Target, a YCII-related domain-containing protein from Actinomycetes: MFAQLVIFDGPRSPEFSAAADRAGRGRIMPMLASDPVFGPAHPGSYILQAADGGRAVLILADTEAAITHASKLVTGSELLPDEDPALLTDPDHVVTYEVVYAMSPGFPELGNN

Starting antibody, heavy-chain then light-chain variable domain: VH: QVQLQQSDAELVKPGASVKISCKASGYTKKNFLMHWVKQKPEQGLEWIGYIWMKNGDTKYNEKFKGKATLTADKSSSTAYMQLNSLTSEDSAVYFCKMTTVSYWGQGTTLTVSS VL: DIVMTQSQKFMSTSLGNRVSVTCKASQNINNYVAWFQQKPGQSPKTLIYSAKYRHSGVPDRFTGSGSGTDFTLTINNVQSEDLAEYFCQQNFSLALTFGGGTKLEIK

This is the structural model for those sequences.
Amino acid sequence: MFAQLVIFDGPRSPEFSAAADRAGRGRIMPMLASDPVFGPAHPGSYILQAADGGRAVLILADTEAAITHASKLVTGSELLPDEDPALLTDPDHVVTYEVVYAMSPGFPELGNN
Amino acid sequence: QVQLQQSDAELVKPGASVKISCKASGYTKKNFLMHWVKQKPEQGLEWIGYIWMKNGDTKYNEKFKGKATLTADKSSSTAYMQLNSLTSEDSAVYFCKMTTVSYWGQGTTLTVSS
Amino acid sequence: DIVMTQSQKFMSTSLGNRVSVTCKASQNINNYVAWFQQKPGQSPKTLIYSAKYRHSGVPDRFTGSGSGTDFTLTINNVQSEDLAEYFCQQNFSLALTFGGGTKLEIK
């Protein structure tokens, strides 16, 4: 299993957070869920926000190839009518890791599925 | 306003190579895919490949492997397509296209003539 | 490869009429279809993306519909400037494919 961290350094405006949520919920999550390669290979993702408005996305996938495939789909996806490209900044850091073990007593509703 | 500006038309001899450019302006992000498309007169649109502007990763239509080479200069948001060993079959209009905001370049006419 | 088929290569109509251009995909592509207009000697212009959304500056008389495998571009109240060729394109995969085009003539 592999994990990718996609990091947007803070400080960031509330407008950035709103635009990121719109992109994630309205465009990216539905597209990736319906993709025949990534959807089956994706156990979960976490959307993280720092107090200063910085954000991170932790993406889990069965293979590194699935993560690379998802990154290309997101990069090539067409924006929704109400999305503003100026608010959709590139990530500051993207790093991929192999998961070497996991220890989880269970997350609240956000983390387990 | 997003604009894709392509280099001027080319008239070249068989066997030569040509390098066509496409500069994206009015789009502040560097993380997008630039696609290239061929159109011959009286024929449809044919996808050549893409380049990921951020890191230079490419994917090609198998028909164009060895014919086309895609490169990018992300600092200037400019994509390049080199076409090698030109023949009359390569005479066409070539377009760049981005999918994120769905814009086409104006096209570059390539004429390969003896 | 995902094959996009436009069964009518040529259509003829009169000003003010309604015409529909169809496109069929060889597999389910959800709503990941775009429609382009190309006038003679010009580059393609995006009309519709994601099957139904009008691109910036596109008149309301252009509408898109369909999902899955069957897609339609409808032109209401056809104008003289609509003399063009119309293409569909899928971007369900990153290897783009295009319909063969439909040429619209206006009498």
């Amino acid at each position: 299993m592999f994990a990718q961290l996609v990091i947007f350094d803070g400080p960031r405006s509330p407008e950035f957070s709103a635009a990121a949520d719109r992109a994630g919920r309205g465009r990216i999550m539905p597209m990736l869920a319906s993709d025949p390669v990534f959807g089956p290979a994706h156990p979960g993702s976490y959307i993280l926000q720092a107090a200063d408005g910085g954000r991170a996305v932790l993406i889990l996938a069965d293979t590194e190839a699935a993560i690379t495939h998802a990154s290309k789909l997101v990069t090539g996806s067409e924006l929704l009518p109400d999305e503003d490209p100026a608010l959709l900044t590139d990530p500051d850091h993207v790093v991929t890791y192999e998961v070497v073990y996991a220890m989880s007593p269970g997350f609240p509703e956000l983390g387990n599925n | 306003q997003v604009q894709l500006q392509q280099s001027d038309a080319e008239l070249v001899k068989p066997g030569a190579s040509v390098k066509i450019s496409c500069k994206a302006s009015g789009y502040t992000k560097k993380n997008f895919l630039m696609h290239w498309v061929k159109q011959k007169p009286e024929q449809g649109l044919e996808w050549i490949g893409y380049i990921w502007m951020k890191n230079g990763d490419t994917k090609y239509n198998e028909k164009f492997k060895g014919k086309a080479t895609l490169t990018a200069d992300k600092s200037s948001s400019t994509a390049y397509m080199q076409l090698n060993s030109l023949t009359s079959e390569d005479s066409a209009v070539y377009f760049c296209k981005m999918t994120t905001v769905s814009y086409w370049g104006q096209g570059t006419t390539l004429t390969v003539s003896s | 490869d995902i094959v996009m088929t436009q069964s009518q290569k040529f259509m003829s109509t009169s000003l003010g009429n309604r015409v529909s251009v169809t496109c069929k995909a060889s597999q389910n592509i959800n709503n990941y279809v775009a429609w382009f207009q190309q006038k003679p000697g010009q580059s393609p212009k995006t009309l519709i993306y994601s099957a139904k959304y009008r691109h910036s500056g596109v008149p309301d008389r252009f509408t898109g519909s369909g999902s899955g495998t069957d897609f339609t571009l409808t032109i209401n109240n056809v104008q003289s400037e609509d003399l063009a060729e119309y293409f569909c394109q899928q971007n369900f995969s990153l290897a783009l494919t295009f319909g063969g085009g439909t040429k619209l003539e206006i009498k």

### The site

The antibody sat over a patch of the target built mainly from the end of one helix, Ser71 to Gly76, and the loop after it, Ser77 to Pro81. Met31, Ser34 and Pro36 lined one side, and Pro85 and Leu88 another. The patch was mixed in character: Lys72 carried a positive charge, Glu78 a negative one, and the prolines and leucines offered greasy surface. Residues were numbered sequentially along each chain shown.

In the starting antibody, heavy-chain Tyr27 and Lys29 reached target Pro85 and Leu88, while heavy-chain Leu33 and Trp52 covered the helix end. Heavy-chain Thr99, Thr100, Val101 and Ser102 met the stretch from Thr75 to Leu79. On the light-chain side, Asn30 and Tyr32 faced Ser34 and Met31, Tyr49 and Tyr53 met Pro81, Phe92 lay on Pro36, and Leu94 lay on Lys72 and Leu73.

Both the structures and the verdicts on binding were computed estimates of interface quality, with no laboratory evidence behind them. Each mutant was compared with the parent sequence, meaning the best design up to that point.

### Mutant 1: light-chain p.Leu94Pro

Once p.Leu94Pro was made, the interaction with the target was predicted to be severely undermined, so the parent sequence was kept. Leu94, in CDR-L3, had rested on target Lys72 and Leu73. With proline there, the model gave no reliable placement, so no new contacts could be read. Proline is rigid and restricts the backbone, which may have disturbed the loop.

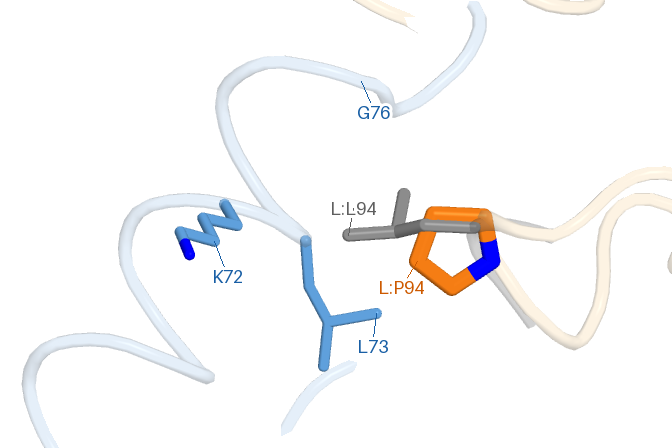
Light-chain p.Leu94Pro laid onto the earlier design's pose, with the old side chain in gray, the new one in orange and target residues Lys72, Leu73 and Gly76 in blue. Dashes in these pictures mark polar contacts in a single prediction; some don't hold up in repeat predictions, and the text doesn't count them.

### Mutant 2: light-chain p.Asn91Arg

With p.Asn91Arg in place, predicted binding stayed level, and the mutation was not carried forward. Asn91, also in CDR-L3, had made only marginal contact with target Glu78. Arginine formed a salt bridge with Glu78 and lay against Ser77, while light-chain Ser50 gained hydrogen bonds to Glu78 through both its backbone and its side chain. Opposite charges suit each other, yet the contacts do not explain why these additions brought no predicted benefit.

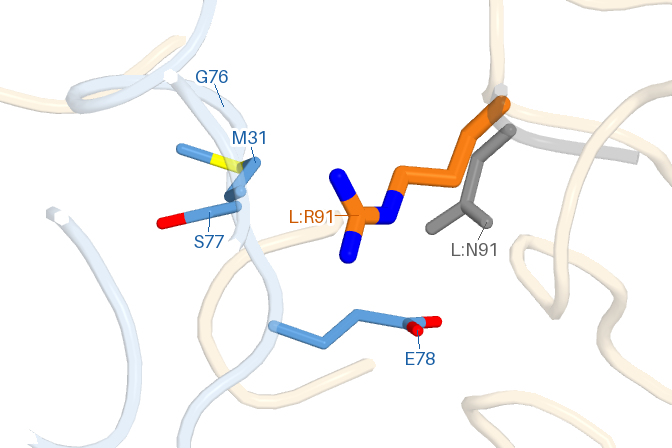
Light-chain p.Asn91Arg beside target residues Met31, Gly76, Ser77 and Glu78.

### Mutant 3: heavy-chain p.Ser102Asn

The p.Ser102Asn variant was predicted to show stronger binding than the parent sequence, and it became the new parent. Ser102, in CDR-H3, had hydrogen-bonded to target Glu78; Asn102 instead packed against that residue. Light-chain Ser50 gained its two hydrogen bonds to Glu78, and light-chain Tyr49 let go of it. Asparagine is larger than serine and still polar and uncharged, which may have suited the space beside an acidic residue. The Ser50 bonds alone are a doubtful explanation, since they also appeared in the previous mutant without a gain.

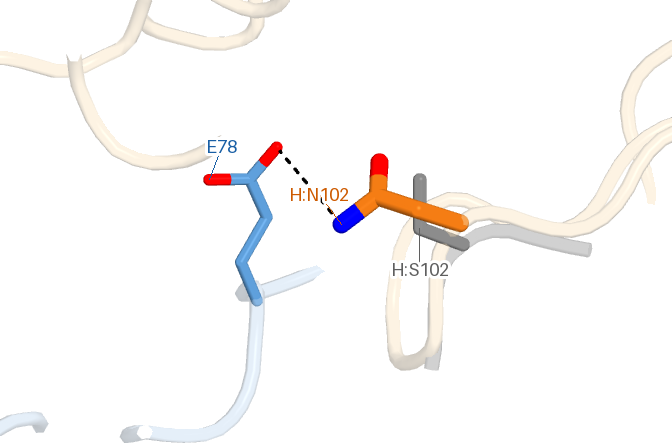
Heavy-chain p.Ser102Asn beside target residue Glu78.

### Mutant 4: light-chain p.Asn30Leu

Once p.Asn30Leu was made, the interaction with the target was predicted to be undermined, and the parent sequence stood. Asn30, in CDR-L1, had hydrogen-bonded to target Ser34, whereas leucine only grazed it. Light-chain Asn91 also lost a hydrogen bond to the backbone of Gly76. Heavy-chain Asn31 settled on Asp90 and light-chain Tyr49 on Glu78, without rescuing the prediction. A leucine side chain cannot hydrogen-bond, so it was probably a poor partner for a serine.

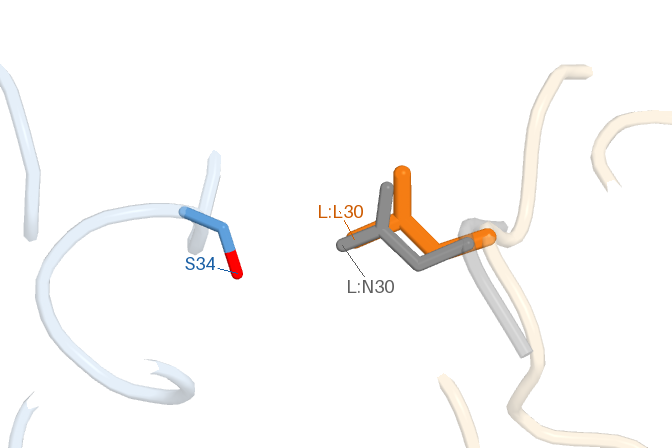
Light-chain p.Asn30Leu beside target residue Ser34.

### Mutant 5: heavy-chain p.Asn31Arg

With p.Asn31Arg in place, predicted binding fell, and the mutation was dropped. Asn31, in CDR-H1, had brushed target Thr75 and Asp90. Arginine lay more firmly on Asp90 and Pro91, but no salt bridge with Asp90 appeared. Elsewhere, light-chain Tyr49 gained contact with Glu78, while light-chain Asn91 lost its hydrogen bond to the Gly76 backbone. A positive charge near an aspartate might have been expected to help, and the contacts do not clearly show why it did not.

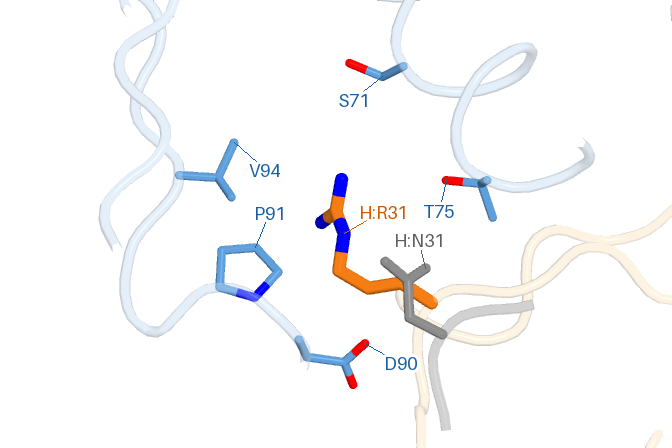
Heavy-chain p.Asn31Arg beside target residues Ser71, Thr75, Asp90, Pro91 and Val94.

### Mutant 6: heavy-chain p.Tyr27Ile

The p.Tyr27Ile variant was predicted to show weaker binding than the parent sequence, which was therefore retained. Tyr27, in CDR-H1, had packed on target Pro85; isoleucine held no lasting contact with the target. Heavy-chain Val101 moved onto Pro85, and heavy-chain Lys29 formed a salt bridge with Asp90. Against that, light-chain Asn30 lost its bond to Ser34 and light-chain Tyr32 its contact with Met31. Tyrosine's broad aromatic ring was probably the better match for a proline.

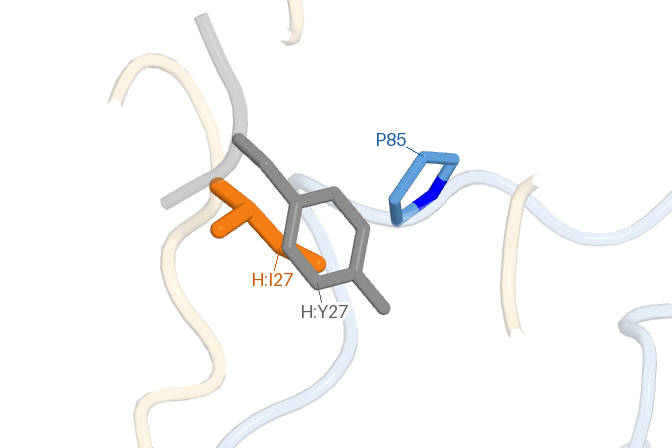
Heavy-chain p.Tyr27Ile beside target residue Pro85.

### Mutant 7: light-chain p.Tyr49Leu

Once p.Tyr49Leu was made, the interaction with the target was predicted to be undermined, and the parent sequence was unchanged. Tyr49, a framework residue, had packed on target Pro81. Leucine shifted to Glu78 instead. Heavy-chain Tyr27 lost Pro85, which heavy-chain Val101 took up, and light-chain Asn91 lost its bond to the Gly76 backbone. Leucine is smaller and has no aromatic ring, which may have contributed to the loss at Pro81.

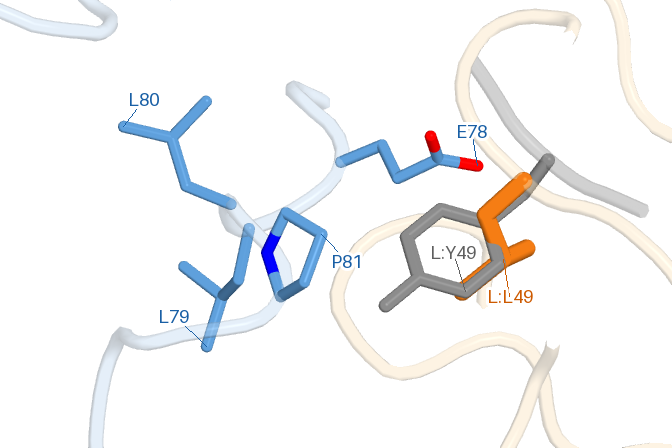
Light-chain p.Tyr49Leu beside target residues Glu78, Leu79, Leu80 and Pro81.

### Mutant 8: light-chain p.Tyr49Trp

With p.Tyr49Trp in place, predicted binding fell, and the mutation was not kept. Tryptophan held on to target Pro81, added contact with Glu78, and its side chain hydrogen-bonded to the backbone of Leu79. An aromatic ring and a proline contact were therefore not enough at this position. Tryptophan is bulkier than tyrosine and may have fitted less comfortably, though the contacts themselves do not show a cost.

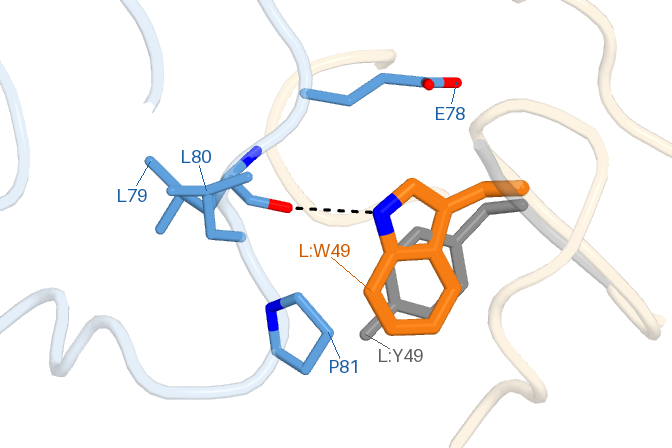
Light-chain p.Tyr49Trp beside target residues Glu78, Leu79, Leu80 and Pro81.

### Mutant 9: heavy-chain p.Asn102Asp

The p.Asn102Asp variant was predicted to show far weaker binding than the parent sequence, so Asn102 remained. In the parent, this CDR-H3 residue had packed against target Glu78. With aspartate, the model could not settle on a dependable arrangement. The two side chains are close in size, but aspartate is negatively charged, and repulsion from Glu78 is the likely reason.

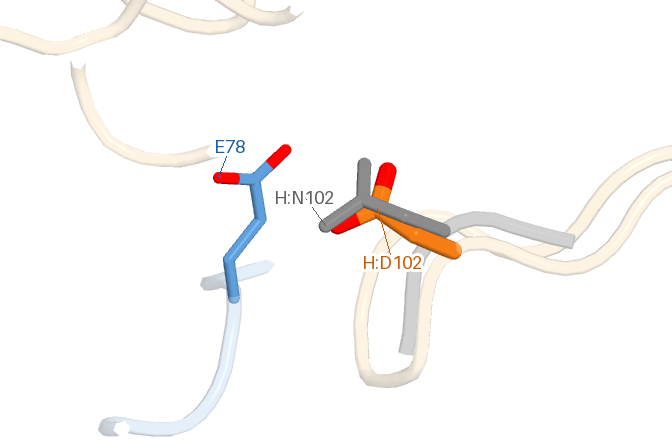
Heavy-chain p.Asn102Asp beside target residue Glu78.

### Mutant 10: heavy-chain p.Thr99Ile

Once p.Thr99Ile was made, the interaction with the target was predicted to be strengthened, and the mutation joined the parent sequence. Thr99, in CDR-H3, had used its side chain to hydrogen-bond to the backbone of target Gly76. Isoleucine gave that up and packed against Glu78. Light-chain Tyr49 also came onto Glu78, and light-chain Asn91 exchanged its bond to the Gly76 backbone for one to Glu78. Heavy-chain Thr100 lost its bond to the Thr75 backbone. Isoleucine's larger, greasier side chain may have filled the interface better, outweighing the lost hydrogen bonds.

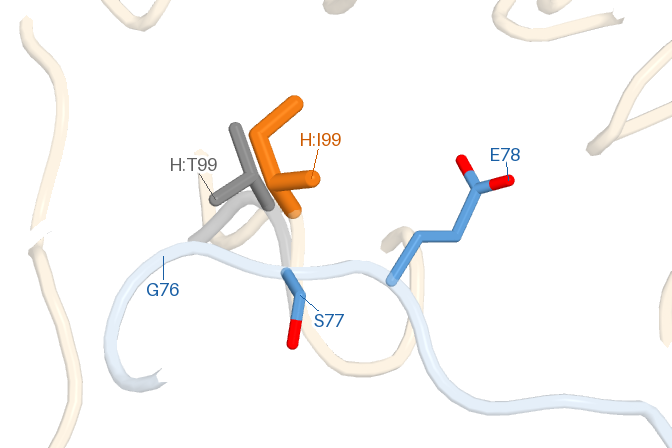
Heavy-chain p.Thr99Ile beside target residues Gly76, Ser77 and Glu78.

### Mutant 11: light-chain p.Leu94Met

With p.Leu94Met in place, predicted binding fell, and Leu94 was retained. In the current parent, Leu94 touched target Lys72, Leu73 and Gly76; methionine kept only Leu73. Both side chains are hydrophobic, but methionine is longer and more flexible, and probably covered this small patch less well than compact, branched leucine.

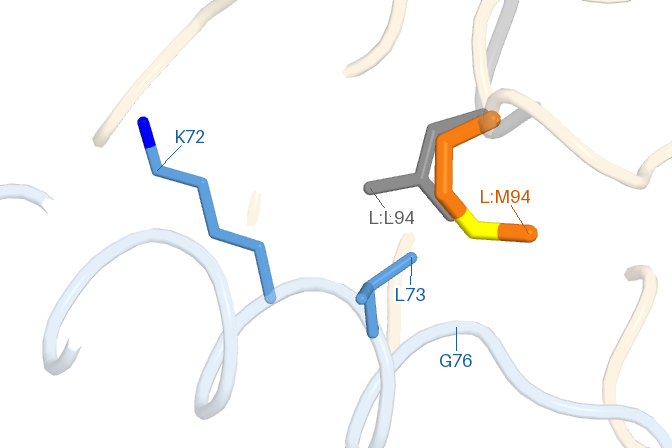
Light-chain p.Leu94Met beside target residues Lys72, Leu73 and Gly76.

### Mutant 12: heavy-chain p.Asn31Trp

The p.Asn31Trp variant was predicted to show stronger binding than the parent sequence, and it replaced that parent. Where Asn31 had barely met the target, tryptophan spread over Thr75, Asp90, Pro91 and Val94, and its backbone hydrogen-bonded to Asp90. The backbone of heavy-chain Lys30 did the same, and heavy-chain Lys29 reached Thr89. Heavy-chain Trp52 exchanged packing on Thr75 for a hydrogen bond to it, while heavy-chain Leu33 lost Thr75 and heavy-chain Asn102 lost a bond to Glu78. A large aromatic surface probably suited this spot better than arginine's charge had, although arginine was tried before Ile99 was present.

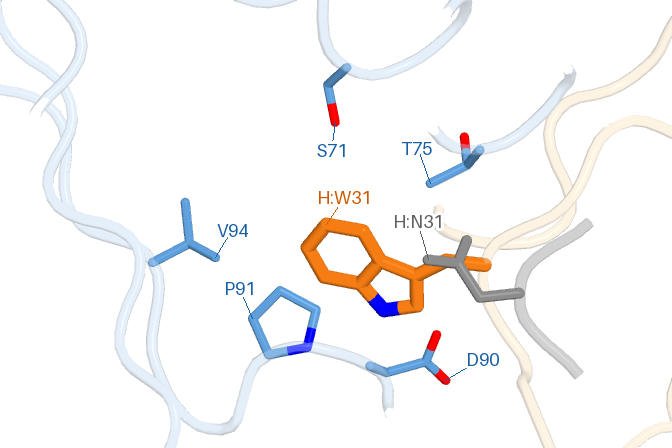
Heavy-chain p.Asn31Trp beside target residues Ser71, Thr75, Asp90, Pro91 and Val94.

### Mutant 13: heavy-chain p.Phe32Gly

Once p.Phe32Gly was made, the interaction with the target was predicted to be severely undermined, and the parent sequence was kept. Phe32, in CDR-H1, had scarcely touched target Thr75, and glycine did no more. The changes lay around it: heavy-chain Trp31 lost Thr75 and heavy-chain Lys29 lost Thr89, though heavy-chain Asn102 regained a bond to Glu78. Glycine has no side chain and is very flexible, so Phe32 may have mattered mainly by supporting its neighbors.

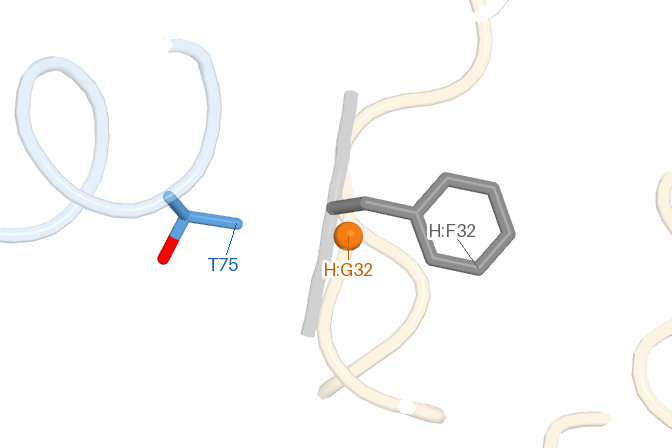
Heavy-chain p.Phe32Gly beside target residue Thr75.

### Mutant 14: heavy-chain p.Tyr50Leu

With p.Tyr50Leu in place, predicted binding fell sharply, and Tyr50 stayed. This CDR-H2 residue had packed on target Lys72. The leucine version gave no trustworthy pose from which to read contacts. Leucine lacks tyrosine's aromatic ring and its polar hydroxyl, either of which may have helped beside a lysine.

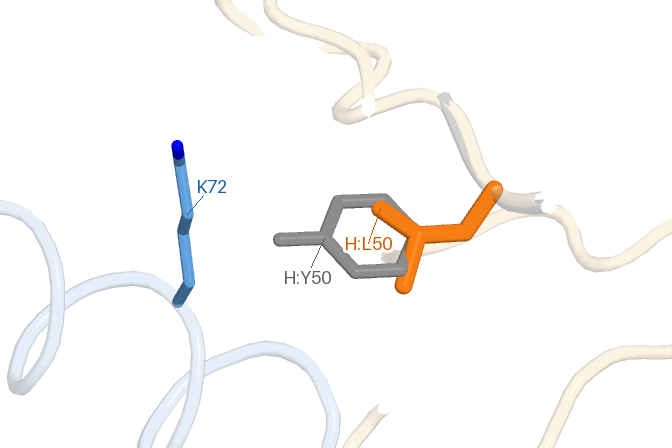
Heavy-chain p.Tyr50Leu laid onto the earlier design's pose, beside target residue Lys72.

### Mutant 15: heavy-chain p.Asp57Val

The p.Asp57Val variant was predicted to show far weaker binding than the parent sequence, so Asp57 was left in place. Asp57, in CDR-H2, had both packed on target Lys72 and formed a salt bridge with it. For valine, the modelled placement was too uncertain to interpret. Valine is uncharged and cannot form that salt bridge, a likely reason for the large drop.

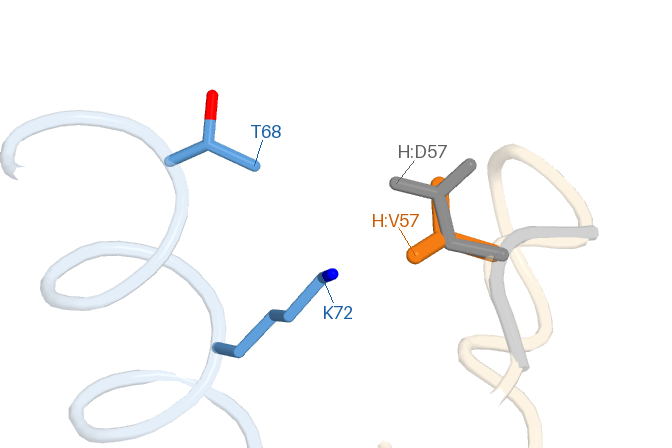
Heavy-chain p.Asp57Val laid onto the earlier design's pose, beside target residues Thr68 and Lys72.

### Mutant 16: heavy-chain p.Thr28Ile

Once p.Thr28Ile was made, the interaction with the target was predicted to be preserved as in the parent sequence, which was not replaced. Thr28, in CDR-H1, had used its side chain to hydrogen-bond to the backbone of target Pro85. Isoleucine packed on Pro85 instead, and heavy-chain Lys29 lost contact with Thr89. Greasy contact with the proline may have roughly offset the lost hydrogen bond.

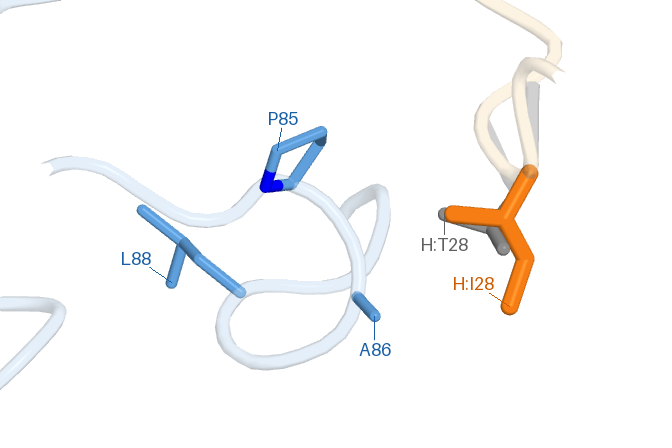
Heavy-chain p.Thr28Ile beside target residues Pro85, Ala86 and Leu88.

### The final design

The best design carried three heavy-chain mutations, p.Ser102Asn, p.Thr99Ile and p.Asn31Trp, and was predicted to bind far better than the starting antibody.

Final antibody, heavy-chain then light-chain variable domain: VH: QVQLQQSDAELVKPGASVKISCKASGYTKKWFLMHWVKQKPEQGLEWIGYIWMKNGDTKYNEKFKGKATLTADKSSSTAYMQLNSLTSEDSAVYFCKMITVNYWGQGTTLTVSS VL: DIVMTQSQKFMSTSLGNRVSVTCKASQNINNYVAWFQQKPGQSPKTLIYSAKYRHSGVPDRFTGSGSGTDFTLTINNVQSEDLAEYFCQQNFSLALTFGGGTKLEIK

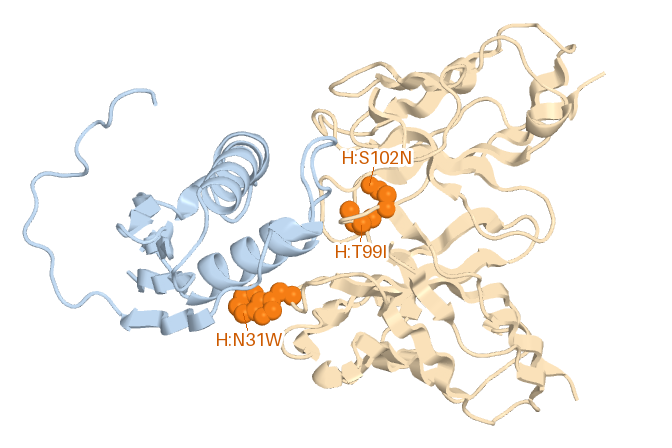
The whole final complex, with the target in pale blue, the antibody in pale orange and the side chains that differ from the start as orange spheres.

### What this target wants from a binder

The predictions favored an antibody that answered the two charges on the patch and covered the greasy surface around them. At target Lys72, they favored an acidic residue at heavy-chain 57 and tyrosine at heavy-chain 50; valine and leucine there were each predicted to be very costly. Near target Glu78, they favored a neutral polar asparagine at heavy-chain 102, ahead of serine and far ahead of aspartate, and a hydrophobic isoleucine at heavy-chain 99. A new negative charge beside Glu78 was best avoided, but adding a positive one at light-chain 91 brought no predicted gain.

Around target Asp90 and Pro91, a broad aromatic residue at heavy-chain 31 was favored, while arginine was not. Phe32 beside it was worth keeping despite its slight contact with the target. Tyrosine suited heavy-chain 27, against Pro85, and light-chain 49, where both a smaller and a larger side chain were predicted to do worse. Leucine suited light-chain 94 better than proline or methionine, and asparagine suited light-chain 30, opposite Ser34. Heavy-chain 28 appeared tolerant, with threonine and isoleucine predicted to be equivalent.

Contacts alone were an imperfect guide: some mutants gained them without any predicted benefit, and the isoleucine at heavy-chain 99 was favored even though hydrogen bonds were lost.